The target is the bacterial divalent-cation tolerance protein CutA: MEQAALVYTTWPSVVEAEAAGLALIEATLAACVNILPGMRSIYRWEGVVERAQETVMIVKTNTTRSDAVVAAVRARHPYKTPAIVVVPVTGGEPAYLAWIITETAE

The starting antibody Fv, numbered sequentially along each chain, is: VH: EVQLLESGGGLVQPGGSLRLSCAASGFNFLSFDQMWVRQAPGKGLEWVSGIIINTDSIVYADSVKGRFTISRDNSKNTLYLQMNSLRAEDTAVYYCAYTTLHTHDFDGIAIWGQGTMVTVSS VL: DIQMTQSPSTLSASVGDRVTITCRASQSIFNFLAWYQQKPGKAPKLLIYKARRLESGVPSRFSGSGSGTEFTLTISSLQPDDFATYYCQQFYDGFTFGQGTKVEIK

Co-folded model of the target and the binder:
């Protein structure tokens, strides 16, 4: 059964996130992308707490397309090990979820 | 080959204008913070203007606000600095620089041009 | 603008000495600090970023430490090639440089 999925991604820049997002839409791999600039991350690296500043792109897609989304994002991504995380959608507004499935149909 | 090439420097009278260009090639410059940095003869480095790429926002040093404008043309891989109302104190070598220092876990990169000389003199 | 204050302005040392240069920010910049080396007539060269991370190809005698408002660049055993001027740069808000520290070999 087809279900909606989100793919959470992070980027060094707004411009690269937008270029990747447009490519996903044009390839029918996403119904929508949300691009959120100015994300601040806090993490531990080699025993020290560090901070970074990045852009988030959330991809709204179909579970049947999520592997292709991961591959497409990875291919365009400037990071050696990019943050690309698939999040299953377990519910939501039914017409909105149906729209995501319709726009990402194979 | 990774390159930044500045151009547009020269001699100009006080109150005049110049437009500097920085052509980028050989790398994915859209992942980089972009900046203009100047150095007066015998003096230290002074940041002038920049583009913060993670918010796509523009910042200026207080010394140039209202007189200088940074812009870019992504189709030409080129960064610009429009300098108006020039003063003797603006005399310097102007560098463009691209850096990836802000990101999580990846190698920091700093690419600098060779500089272009701007002389503001009567 | 965030002000960056370096000390000392000039430093004389012999080959083999341990050299320490300090940079203070007017407000917390967390780890958003870089160190550059500049030789006369040349563009600056990145040594250290995120206060502590050594740039690829930079000799291991260079190290950085600190966070918040106080930062240190250390050269563990000064070499003839290390005669240069050193700058710190914050990149938390804007891209402000310190005024520089000239290292002279006795």
């Amino acid at each position: 059964m087809e279900q909606a999925a989100l793919v959470y991604t992070t980027w060094p820049s707004v411009v690269e996130a937008e270029a990747a997002g447009l490519a996903l839409i044009e390839a029918t791999l996403a119904a929508c992308v949300n691009i959120l600039p100015g994300m601040r991350s806090i993490y531990r690296w080699e025993g020290v707490v560090e901070r970074a500043q990045e852009t988030v792109m959330i991809v709204k897609t179909n579970t049947t397309r999520s592997d292709a989304v991961v591959a497409a994002v990875r291919a365009r991504h400037p990071y050696k090990t990019p943050a690309i995380v698939v999040v299953p959608v377990t519910g939501g507004e039914p017409a909105y979820l149906a729209w995501i499935i319709t726009e990402t149909a194979e | 080959e990774v390159q930044l090439l500045e151009s547009g420097g020269g001699l100009v009278q006080p109150g005049g204008s110049l437009r500097l260009s920085c052509a980028a090639s050989g790398f994915n410059f859209l992942s980089f913070d972009q900046m203009w940095v100047r150095q007066a003869p015998g003096k230290g480095l002074e940041w002038v203007s920049g583009i913060i790429i993670n918010t796509d926002s523009i910042v200026y040093a207080d010394s140039v606000k209202g007189r200088f404008t940074i812009s870019r043309d992504n189709s030409k891989n080129t960064l610009y600095l429009q300098m108006n109302s020039l003063r003797a104190e603006d005399t310097a070598v102007y560098y463009c620089a691209y850096t990836t220092l802000h990101t999580h876990d990846f190698d920091g990169i700093a690419i600098w041009g060779q500089g272009t000389m701007v002389t503001v003199s009567s | 603008d965030i002000q960056m204050t370096q000390s000392p302005s000039t430093l004389s040392a012999s080959v083999g000495d341990r050299v320490t240069i300090t940079c203070r920010a007017s407000q917390s910049i967390f780890n958003f600090l870089a160190w550059y080396q500049q030789k006369p007539g040349k563009a600056p060269k990145l040594l250290i970023y995120k206060a502590r991370r050594l740039e690829s190809g930079v000799p291991s005698r260079f190290s950085g430490s600190g966070s918040g408002t106080e930062f240190t660049l250390t050269i563990s055993s000064l070499q003839p090639d290390d005669f240069a001027t050193y700058y710190c740069q914050q990149f938390y808000d804007g891209f402000t440089f310190g005024q520089g520290t000239k290292v002279e070999i006795k």

Nothing here is measured in an assay; all structures and effects on binding are a model's predictions.

What happens when heavy H102→R and light N31→D enter the starting design? The mutant ranks better and becomes the parent sequence, the best so far, on which further mutations are made. In CDR-H3, arginine gives up histidine's hydrogen bond to the backbone of target P12 but keeps the backbone pairing with target Q53, adding packing and hydrogen bonding there. In CDR-L1, aspartate still bonds to the backbone of target R51, though it sits near the like charge of target E50. Light K50 also gains a bond to that backbone, and heavy F106 reaches target P78. The closer hold on target Q53 may help, but neither mutation is tested alone.

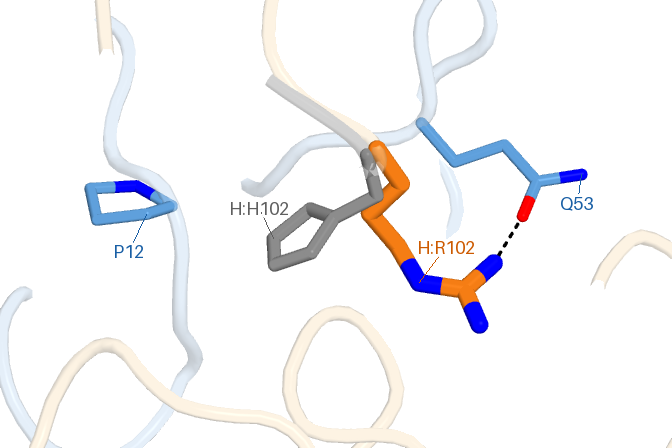
Heavy H102→R beside target P12 and Q53, with the old side chain gray, the new one orange and target residues blue. Only one of the repeated predictions is pictured each time, with dashes for its possible hydrogen bonds; a bond that most other predictions lack is treated as absent in the text.

How does a mutant with heavy S31→G and light D31→P fare? It ranks far worse, and the parent sequence stays. The serine, in CDR-H1, hydrogen-bonds to target E16, and the aspartate to the backbone of target R51. Glycine has no hydroxyl and proline constrains its loop, so both bonds are plausibly at risk. The model cannot place this mutant reliably, leaving its contacts unknown.

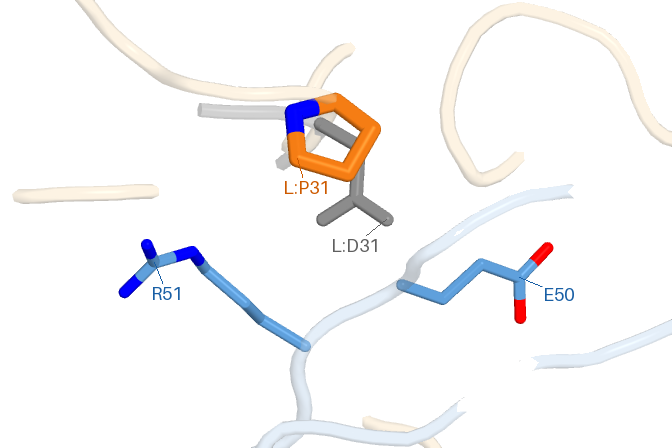
Light D31→P, laid onto the parent's pose, near target E50 and R51.

What about light D31→Y with light F32→W? This pair underperforms badly in silico and is dropped. In the parent sequence, light F32 lies against target R51, A52 and Q53. Larger rings at adjacent positions may crowd this strand, though no dependable structure emerges to show it.

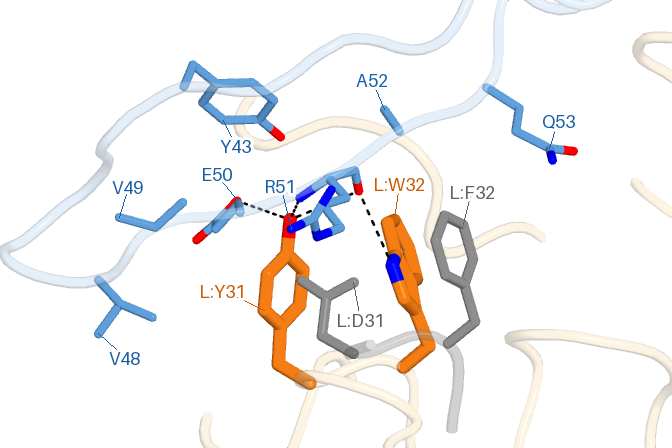
Light D31→Y and F32→W along target E50, R51, A52 and Q53.

How does the model judge heavy I53→L with light R52→Y? The mutant is far less likely to bind, by the model, and its placement is uncertain. Heavy I53, in CDR-H2, rests on target S13 and pairs backbones with target V14. Light R52, in CDR-L2, forms salt bridges with target E46 and E50, touches target V48 and bonds to the backbone of target W45. Tyrosine cannot supply the charge this acidic patch seems to want, though leucine's different branching could also matter.

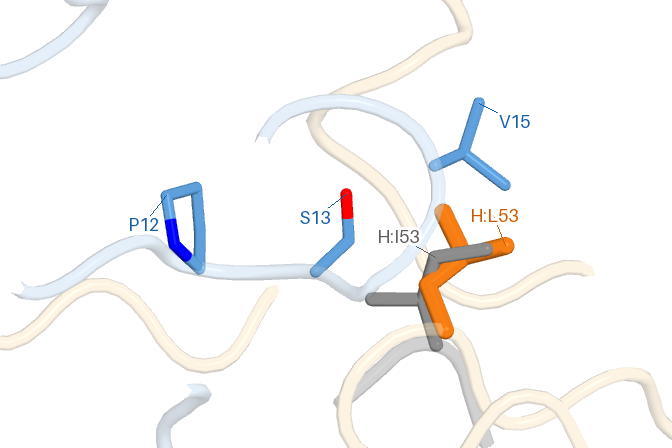
Heavy I53→L beside target P12, S13 and V15.

Suppose light R52→Y comes with heavy S31→Y instead? The result is again far worse than the parent sequence, with no trustworthy pose. Besides removing the arginine's charge, this puts a bulky ring where a small hydroxyl meets target E16. Either change could be responsible.

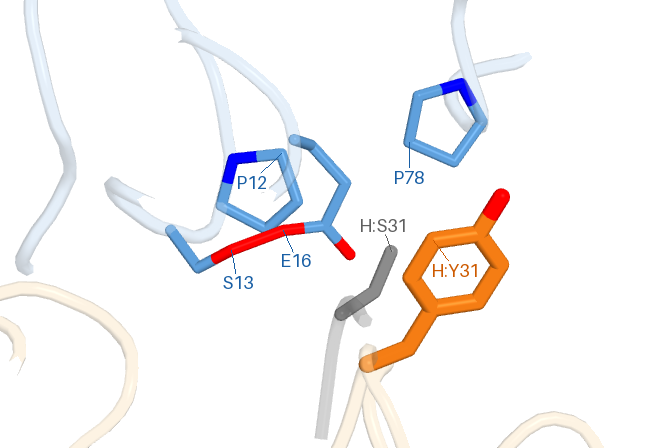
Heavy S31→Y near target P12, S13, E16 and P78.

What follows from heavy I53→L and light Y92→D? Predicted binding is much weaker, and the mutant is set aside. The tyrosine, in CDR-L3, hydrogen-bonds to target R40. Aspartate could complement that charge in principle but may be too short. Without a reliable complex, its effect cannot be separated from leucine's.

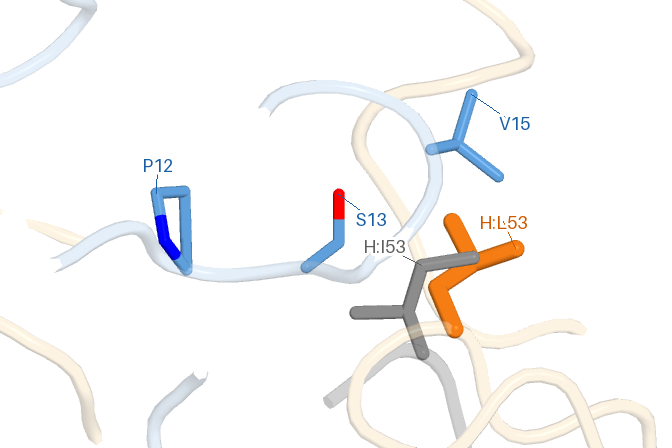
Heavy I53→L with target P12, S13 and V15.

Where does heavy I53→R with light R53→K rank? It falls far below the parent sequence, and the model settles on no convincing arrangement. Light R53 lies on target W45 and forms a salt bridge with target E50; lysine keeps the charge but lacks the flat guanidinium group. At heavy 53, a long charged side chain may fit poorly beside the backbone pairing with target V14.

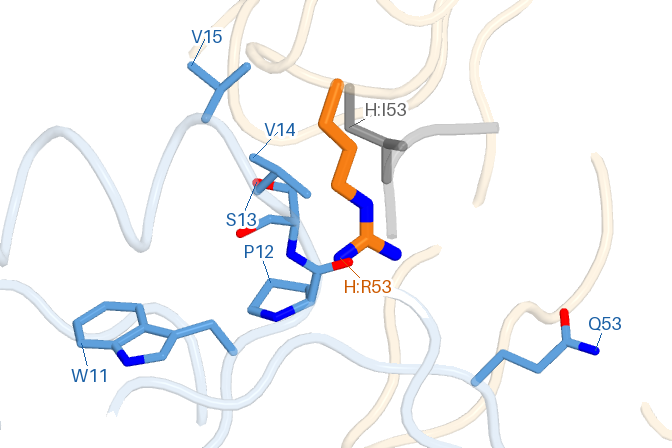
Heavy I53→R, laid onto the parent's pose, near target P12, S13, V14 and Q53.

What do light F30→W and light D31→E do? By the model, they make binding far less likely, so neither is kept. Light F30 rests against target R51, and light D31 is already close to target E50. A wider ring might crowd the former and a longer acid sharpen repulsion from the latter, but the pose is too uncertain to tell.

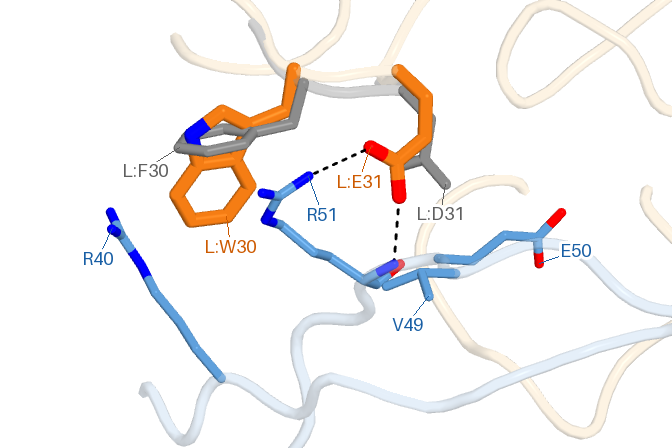
Light F30→W and D31→E near target R40, E50 and R51.

How do heavy S31→Y and light F32→I compare with the parent sequence? They rank far worse, with no credible docking. The small hydrogen-bonding partner of target E16 is replaced, as is the flat ring against target R51 through Q53. Both ends of the interface may suffer at once.

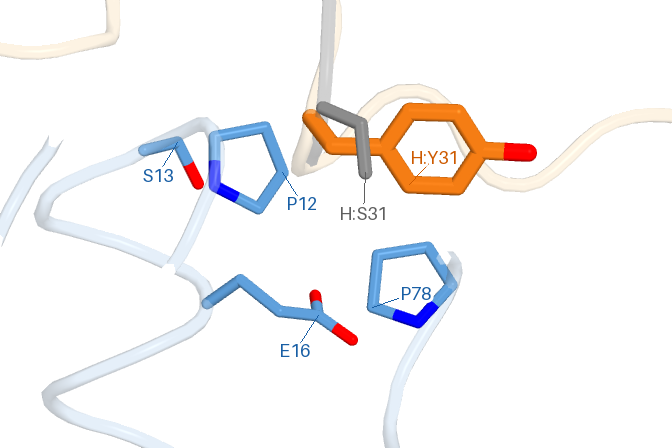
Heavy S31→Y with target P12, S13, E16 and P78.

What is the effect of heavy T103→A and heavy D107→N? The mutant ranks about the same, so the parent sequence is retained. In CDR-H3, alanine still touches target Y79 but loses threonine's packing on target P12 and E54. Neutral asparagine gives up the salt bridge to target K80. These contacts appear dispensable here.

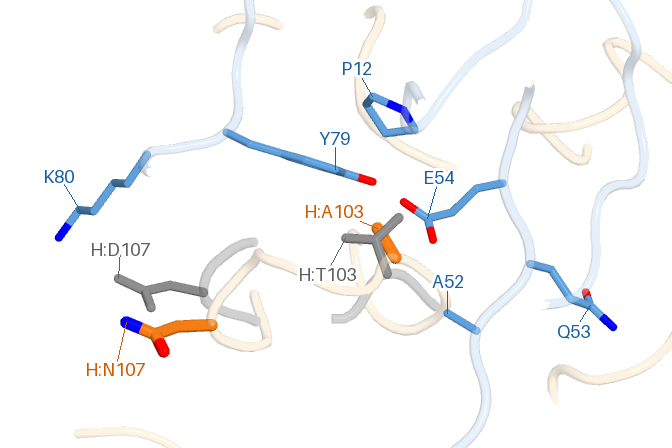
Heavy T103→A and D107→N near target P12, E54, Y79 and K80.

What comes of heavy N54→S with heavy F106→L? This mutant is predicted to bind much more tightly and becomes the parent sequence. Serine preserves asparagine's backbone bonds to target G38 and T55 and its packing on target Q53 and E54. Leucine stays on target Y79 while trading target P78 for P12. Heavy I53 also reaches target P12, and light K50 loses its bond to target Y43. Smaller side chains may let the loops seat better, although such modest contact changes do not fully explain the gain or show which mutation supplies it.

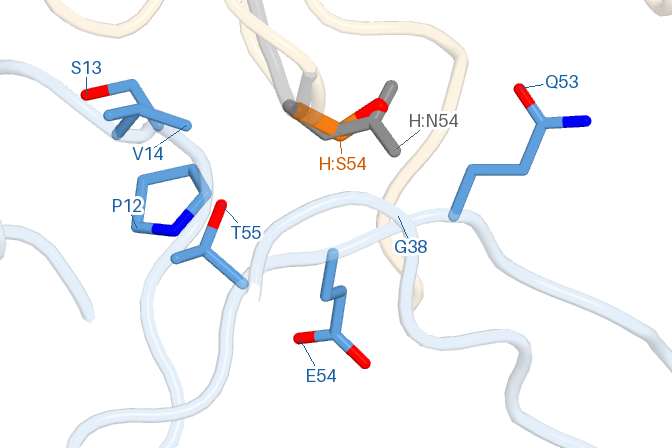
Heavy N54→S among target G38, Q53, E54 and T55.

How does the design respond to heavy I53→V and heavy I109→K? It outperforms the parent sequence in silico, and both mutations are carried forward. Valine keeps the packing on target S13 and the backbone pairing with target V14, but lets go of target P12, which heavy S31 now touches. Light R53 slips off target W45. Neither residue at heavy 109 makes lasting contact with CutA, so the contacts leave the improvement unexplained.

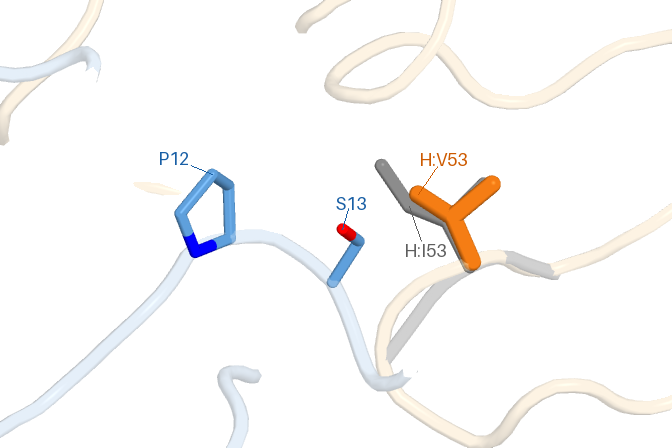
Heavy I53→V beside target P12 and S13.

What if light R53→Y is combined with light Y92→A? The mutant ranks worse and is discarded. The new tyrosine packs on and hydrogen-bonds to target E50 in place of a salt bridge, while alanine abandons target R40. Heavy H104 shifts from target Y43 to W45 and E50. Bonds from heavy T103 to target Y79 and from light D31 to target R51 also disappear. The new contacts apparently fail to repay these losses.

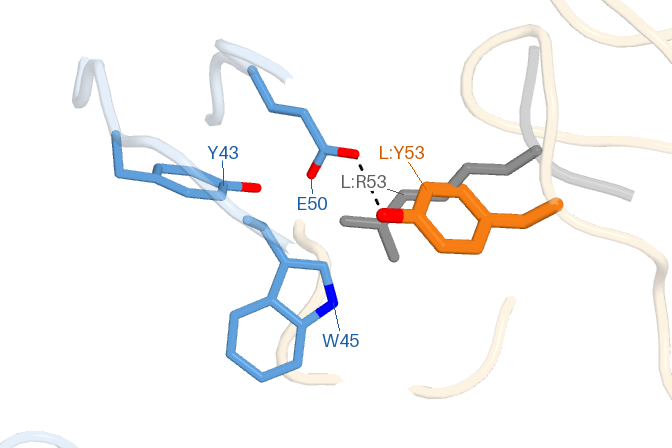
Light R53→Y near target Y43, W45 and E50.

Where do heavy V53→A and light F30→Y leave the design? It ranks roughly level, and the parent sequence stands. Alanine maintains valine's contacts with target S13 and V14, and tyrosine lies on target R51 as phenylalanine does. This suggests that heavy 53 works largely through its backbone and that light 30 has room for a hydroxyl.

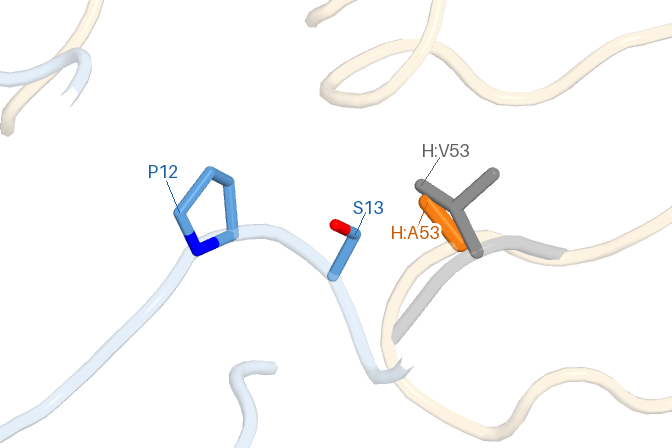
Heavy V53→A beside target P12 and S13.

What does the model make of heavy T103→L with light F32→I? Binding is predicted to be weaker, so neither is adopted. Leucine touches target P12 but loses threonine's packing and hydrogen bonds with target E54 and Y79. Isoleucine fails to replace the ring's contact with target R51 and A52. Light R53 regains target W45, while heavy L106 leaves target P12 and light K50 leaves target R51. Since alanine is tolerated at heavy 103 in an earlier parent, leucine's bulk or the missing ring seems a likelier cause than the lost hydroxyl.

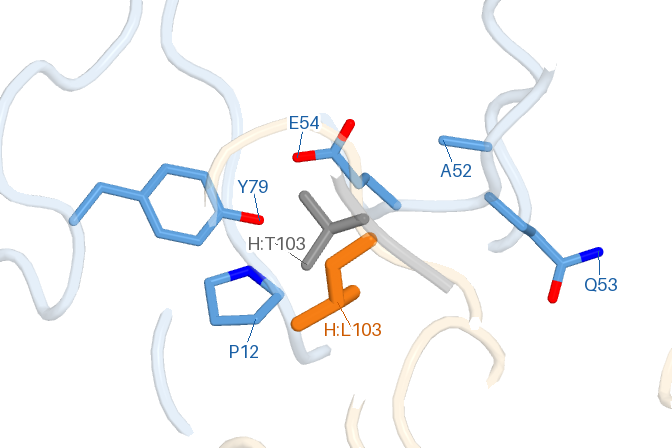
Heavy T103→L near target P12, E54 and Y79.

How do heavy T55→M and heavy D105→K perform? The ranking barely moves, and the parent sequence is kept. Methionine packs on target G38, which threonine only grazes. Lysine turns a like-charge encounter with target E54 into a salt bridge, bonds to target T10 and stays against target Y79. Heavy H104 gains a bond to target Y43, but heavy T103 loses its bonds to target E54 and Y79, perhaps cancelling the benefit.

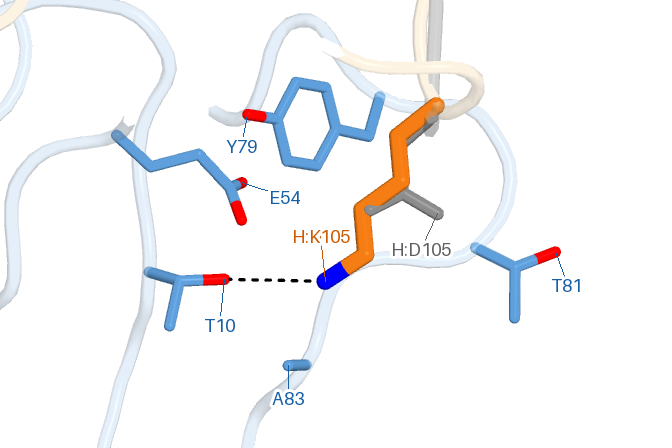
Heavy D105→K among target T10, E54, Y79 and T81.

The best design carries heavy I53→V, N54→S, H102→R, F106→L and I109→K, plus light N31→D. It ranks far better than the start and has a confidently predicted interface.

Its sequence is: VH: EVQLLESGGGLVQPGGSLRLSCAASGFNFLSFDQMWVRQAPGKGLEWVSGIIVSTDSIVYADSVKGRFTISRDNSKNTLYLQMNSLRAEDTAVYYCAYTTLRTHDLDGKAIWGQGTMVTVSS VL: DIQMTQSPSTLSASVGDRVTITCRASQSIFDFLAWYQQKPGKAPKLLIYKARRLESGVPSRFSGSGSGTEFTLTISSLQPDDFATYYCQQFYDGFTFGQGTKVEIK

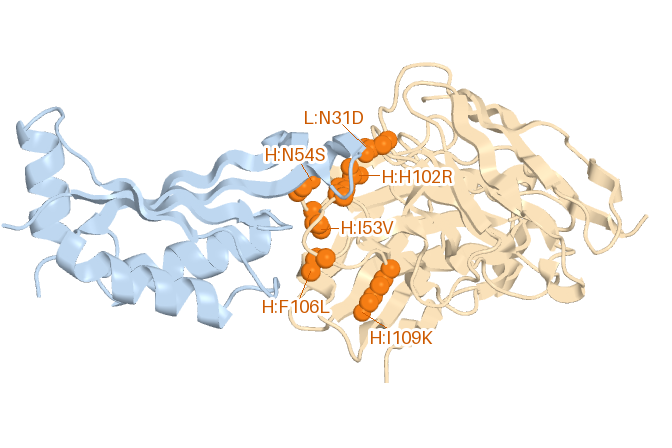
The final complex, with the target pale blue, the binder pale orange and side chains that differ from the start as orange spheres.

Against CutA, the predictions favor compact residues at heavy 53 and 54, whose backbones bond to target V14, G38 and T55, and a small polar residue at heavy 31 facing target E16. In CDR-H3 they favor arginine at heavy 102 along target Q53, a small side chain at heavy 103, and leucine at heavy 106 against target P12 and Y79. On the light chain, they favor phenylalanine or tyrosine at 30, phenylalanine at 32 and a short polar residue at 31 along the strand around target R51. Arginines at light 52 and 53 suit target E50, and tyrosine at light 92 suits target R40.

The predictions argue against leucine or arginine at heavy 53, glycine or tyrosine at heavy 31, tryptophan, proline or longer side chains in the contacting stretch of CDR-L1, and losing the ring at light 32 or 92 or the CDR-L2 arginines. Because every mutation is tested with a partner, these preferences remain inferences about each position.